Scientist: Which surface does this minibinder cover?

Colleague: A mostly helical face of a DinB family protein from Clostridia, with neighbouring loops and strands. Structures and outcomes here are all computed, with nothing measured in a lab.

Scientist: The target sequence is MIDTKKFKGIIDSFYQHLLKTHDEITSIKLADDKWSLREIIGHLIDSASNNHQRFVRLQFGDLLDFPAYDGEEWVRIQKYTNAQWDVLVEIWYRYNCLILHIIENIYETAYKNVWIKNEDAIPLERLVNEYYRHIELHIEHFNGRYAEISK

The 64-residue starting binder is MRQYTLEELSDDEILFIALYARRDGELPGFNPRSYDDLSDEEIEAALAYLNSEGDAFYEFMRFI

Predicted structure:
Amino acid sequence: MIDTKKFKGIIDSFYQHLLKTHDEITSIKLADDKWSLREIIGHLIDSASNNHQRFVRLQFGDLLDFPAYDGEEWVRIQKYTNAQWDVLVEIWYRYNCLILHIIENIYETAYKNVWIKNEDAIPLERLVNEYYRHIELHIEHFNGRYAEISK
Amino acid sequence: MRQYTLEELSDDEILFIALYARRDGELPGFNPRSYDDLSDEEIEAALAYLNSEGDAFYEFMRFI
């Protein structure tokens, strides 16, 4: 079941929250193994870029050769804590507006196409729902980190 | 059967696993703001959830 109204609500609501977040705290790292607010948003951009590719490629049929990515290594190598906060926020939001448009136009028969990963078969419908579930969980992650930083 | 240990996982990974377990009903009423808000029992429940779901879940969580 694909509920694009719900998905729109998730990204729009978080965007408003991000616009209210003061830039000066977004680069604070409390420990090496605790992402900054910028790194959490950077990870969501990496999730967007990988799933953008998966959502498009899966509309052509089953996907056999698309690699998974390592979220922690991607955040580390891209040095997101040093990126501009407003750039990260606007890229994340606008990219998700595009992704939502793509999802709204997925043909019903494409949802059964599967990404084959280490003998697992992940249907496009599941991948779409898990993409937004992952965003929701990282929103909670973000809010928790924000509270830790603001103590 | 792969068995994950706390030493293999970052604090953020344990927190994120706990958030997944809560949404699947394993930790009802649980609403942590950080790893430090987790009790030892909640940490062990998150680890048990990961071990019950296995490598497929762990990789999925990390690459979605």

Our first mutation is D24H, where the binder's aspartate forms a salt bridge with target R133. Is predicted binding worse or better?

Colleague: Worse, and the model cannot place the binder confidently. Mostly neutral histidine probably cannot replace that charge pair.

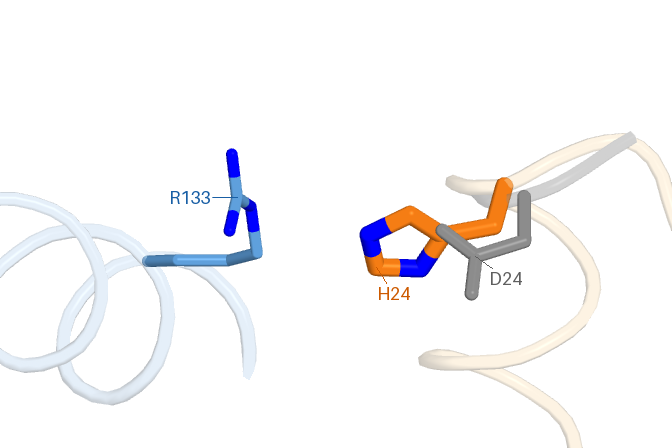
D24H near target R133, with the old side chain gray, the new one orange and target residues blue. In every panel, a dashed line is a polar contact in that particular model; the text counts only contacts that most of the models share.

Scientist: Binder Y20 rests against target R133 and L137. After Y20M, is the binder expected to attach better?

Colleague: No, about as before. Methionine only grazes L137, but binder F57 and M61 gain contacts, perhaps offsetting the losses. The template stays.

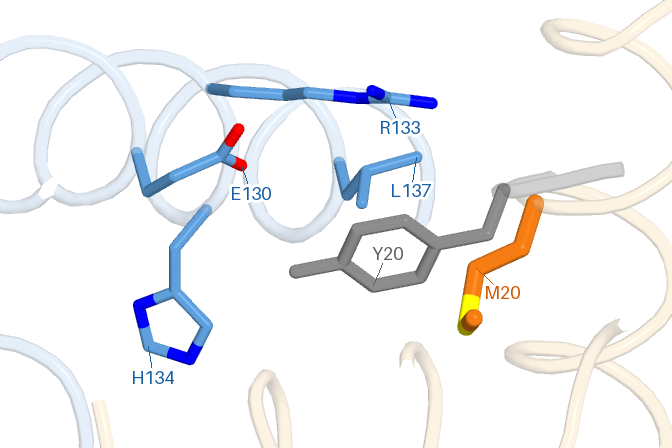
Y20M with target E130, R133, H134 and L137.

Scientist: Binder R23 touches target L137 and pairs with E140, but sits near positive R133. Verdict on R23S?

Colleague: Predicted beneficial, making it the template. Serine hydrogen-bonds to R133. Relieving repulsion apparently outweighs losing the salt bridge.

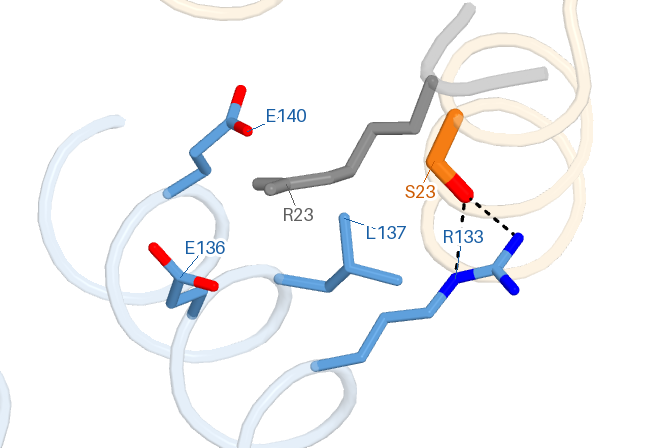
R23S with target R133, L137 and E140.

Scientist: Binder A56, in the third helix, just brushes target D120. Does A56V disrupt association?

Colleague: No, predicted association is unaffected. Valine makes no lasting target contact, and we keep alanine.

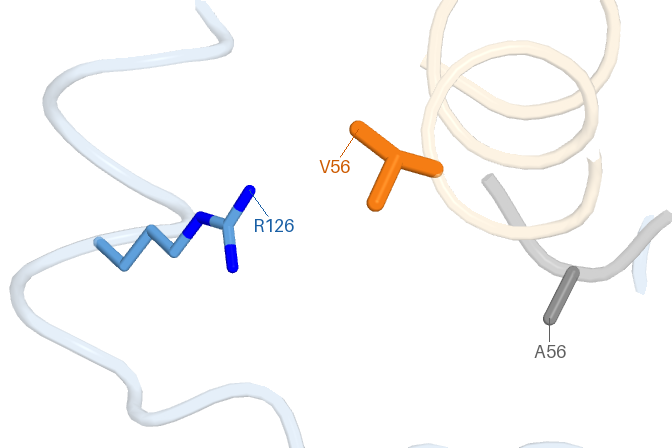
A56V near target R126, with the old binder overlaid on the new pose.

Scientist: Characterise the outcome of A56I, a larger replacement for that alanine beside D120.

Colleague: Unchanged binding is predicted, so alanine stays. Isoleucine reaches D120, but a hydrocarbon probably gains little against a carboxylate.

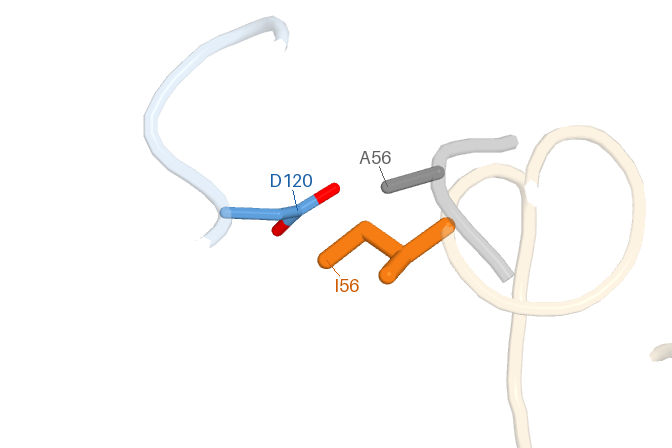
A56I with target D120.

Scientist: Binder D12 touches target K34, hydrogen-bonds to H141 and the W35 backbone, and pairs with R145. Is binding worse or better with D12K?

Colleague: Worse in the prediction, with no reliable placement. Lysine would likely break that network and repel K34 and R145.

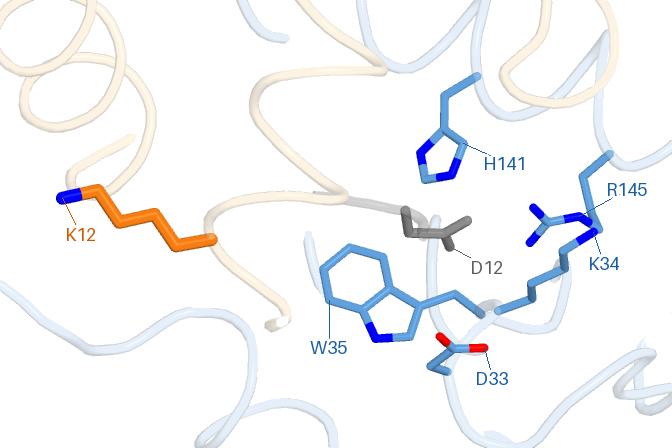
D12K overlaid on the earlier pose, with target K34, W35, H141 and R145.

Scientist: Binder Y35, in a loop, has no persistent target contact. Does the binder attach better after Y35E?

Colleague: Yes, it is predicted to, and this becomes the template. Glutamate forms salt bridges with target K34 and R145, suggesting this positive patch welcomes another acid.

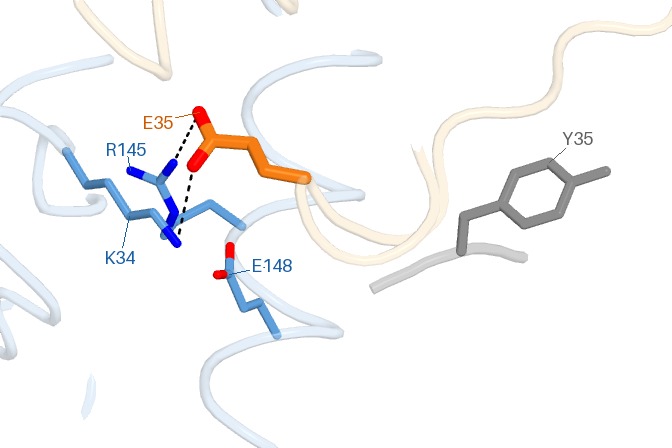
Y35E with target K34, R145 and E148.

Scientist: Binder D11 touches target K34 and D33, hydrogen-bonding through its backbone to the similarly charged D33. Verdict on D11A?

Colleague: Beneficial, by prediction, and carried forward. Alanine keeps the backbone bond and K34 contact, while binder D37 now pairs with K34. Removing repulsion from D33 plausibly helps.

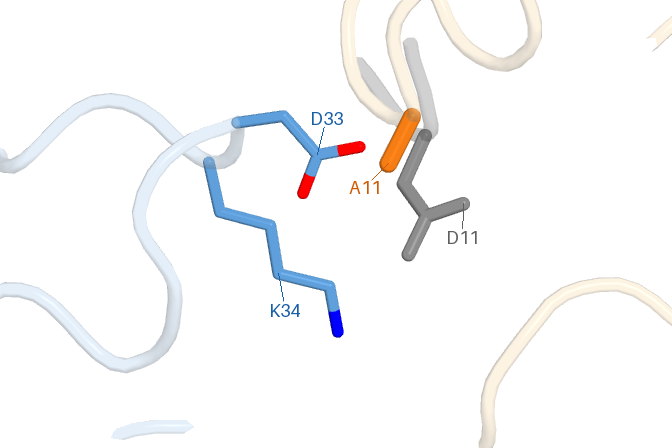
D11A with target D33 and K34.

Scientist: Binder R22 pairs with target E140. Binder F63 nestles against A68, W115, K117 and I122, its backbone bonded to R54. Does R22T+F63Y disrupt association?

Colleague: Yes, in the model, so the template stands. Threonine loses the salt bridge, and tyrosine trades W115 and I122 for Y69 and D70. Either mutation could be responsible.

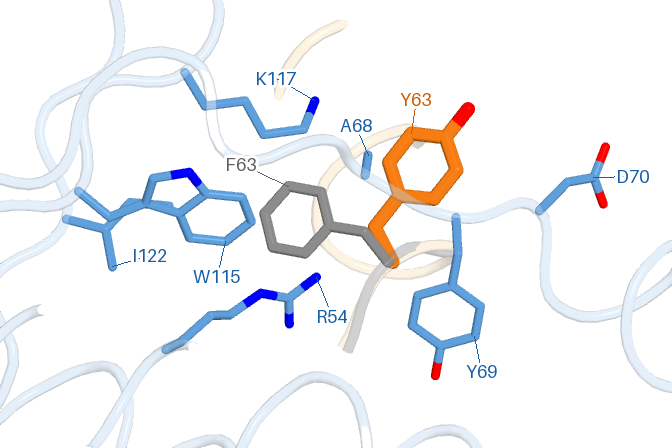
F63Y with target R54, A68, Y69, D70, W115, K117 and I122.

Scientist: Characterise A56P, again at the alanine skimming target D120.

Colleague: Predicted binding is unchanged, and proline is not kept. It too scarcely meets D120. With three substitutions neutral, this position looks peripheral.

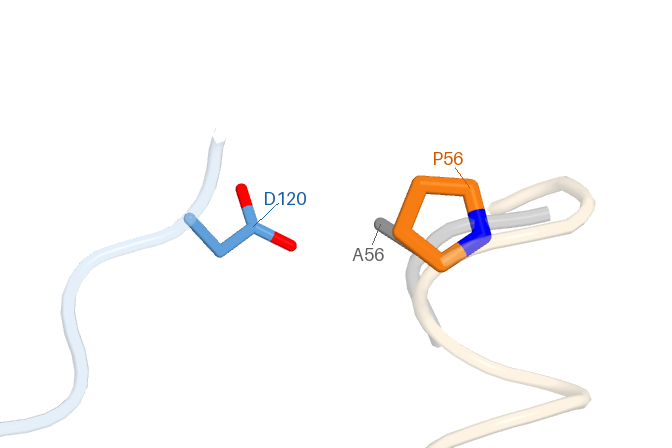
A56P with target D120.

Scientist: Binder E13 lies against target E72, another acid. Is binding worse or better with E13L?

Colleague: Neither, as modelled, so glutamate remains. Leucine removes the like charge but hardly touches E72. That repulsion may cost little.

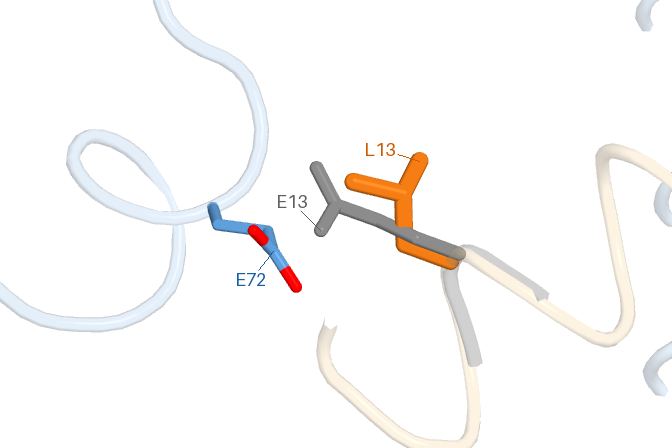
E13L with target E72.

Scientist: Binder S10 hydrogen-bonds to target E72, and binder F16 lies against H134, L137 and H138. Does the binder attach better after S10T+F16M?

Colleague: Yes, the prediction improves, and both join the template. Threonine contacts D33, while methionine keeps L137 and H138 and swaps H134 for H141. A flexible chain may fit this helix better, but neither mutation can be credited alone.

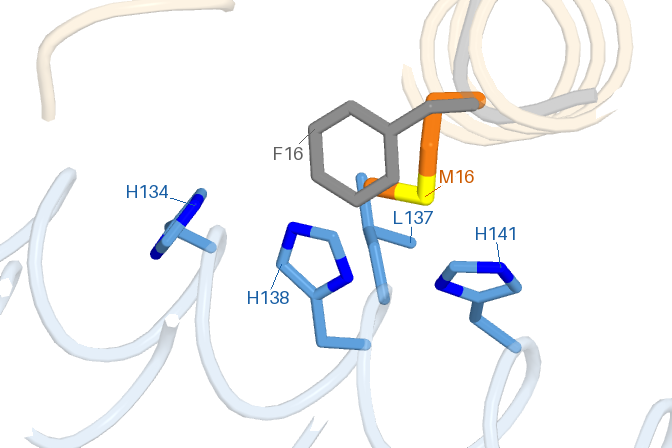
F16M with target H134, L137, H138 and H141.

Scientist: Binder M16 now meets target L137, H138 and H141, and binder L19 meets L137 and E140. Verdict on M16K+L19M?

Colleague: Strongly detrimental in the prediction, so neither is kept. Lysine hydrogen-bonds to H138, but both positions lose L137, and binder L15 loses H141. Putting charge into a hydrophobic contact is a plausible cause, though L19M may contribute.

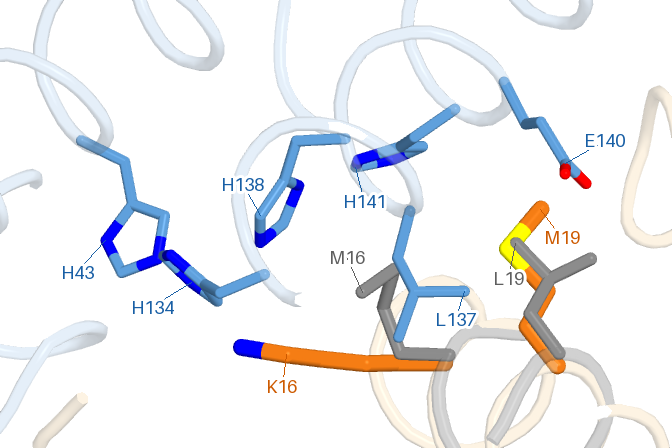
M16K+L19M with target H134, L137, H138, E140 and H141.

Scientist: Binder F63 currently touches target A68, Y69, W115 and K117, with its backbone bond to R54. Does F63M disrupt association?

Colleague: No, predicted association is promoted, and it becomes the template. Methionine keeps all those contacts except Y69. It may fit more comfortably than a ring, though the contacts alone don't explain the gain.

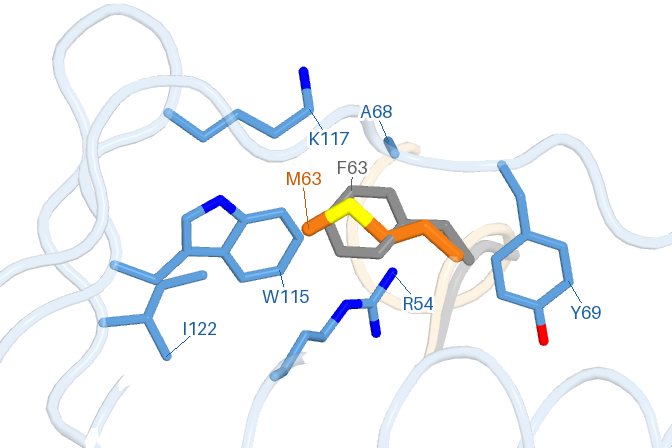
F63M with target R54, A68, Y69, W115 and K117.

Scientist: Binder S23 hydrogen-bonds to target R133. Characterise the reversion S23R.

Colleague: Impaired binding is predicted, so serine stays. Arginine pairs with E130 but crowds R133, which loses its contacts with binder Y20 and D24. As in the earlier round, positive charge seems unwelcome here.

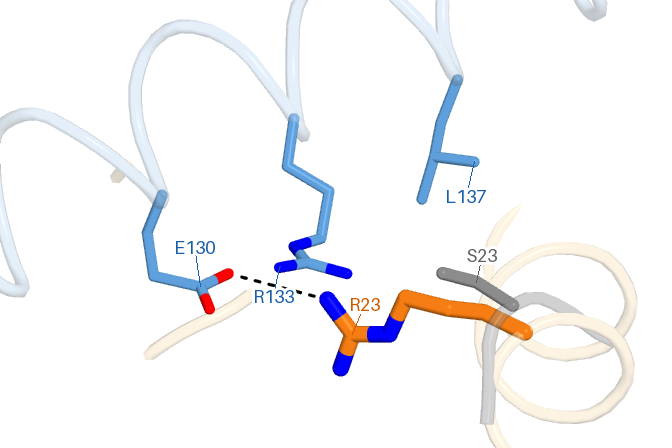
S23R with target E130, R133 and L137.

Scientist: Binder E13 still sits near negative target E72. Is binding worse or better with E13Q?

Colleague: Neither, by prediction, and the template holds. Glutamine hydrogen-bonds to E72, yet like leucine brings no gain, suggesting a tolerant position.

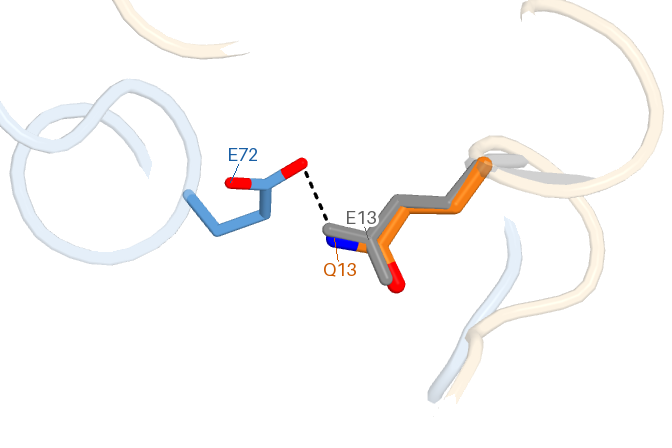
E13Q with target E72.

Scientist: Which design comes out best overall?

Colleague: The one carrying S10T+D11A+F16M+R23S+Y35E+F63M, with a confidently modelled interface and far better predicted binding than the start. Its sequence is MRQYTLEELTADEILMIALYARSDGELPGFNPRSEDDLSDEEIEAALAYLNSEGDAFYEFMRMI

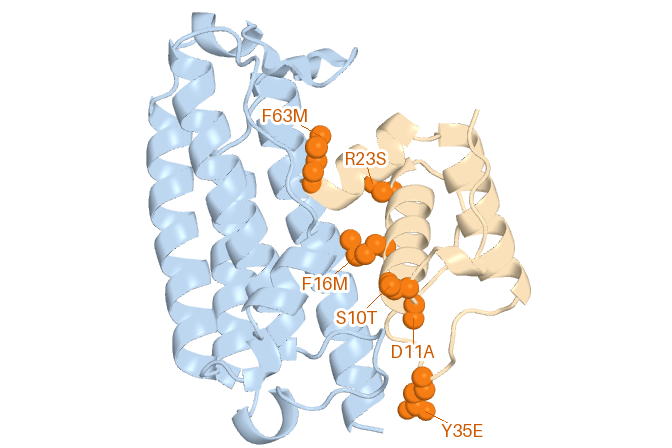
The final complex, target pale blue and binder pale orange, with side chains that differ from the start as orange spheres.

Scientist: What does this target want from a binder?

Colleague: The predictions favor acids at binder positions 12 and 24, facing target R145 and R133. They also favor glutamate at 35, although in the final model it contacts target K151 rather than its earlier salt-bridge partners. Small, uncharged residues suit 11 and 23.

Along the target helix, they favor hydrophobic M16 and L19 over L137, with binder R22 pairing with E140, though these positions were only changed in paired mutations. At the binder's tail, methionine suits 63, against target A68, W115 and K117. Binder F60 and I64 add contacts around target E130 but remain untested.

Binder positions 13, 20 and 56 tolerate the substitutions tried, without gain. Avoid lysine at 12, arginine at 23, losing the acid at 24, and probably charge at 16.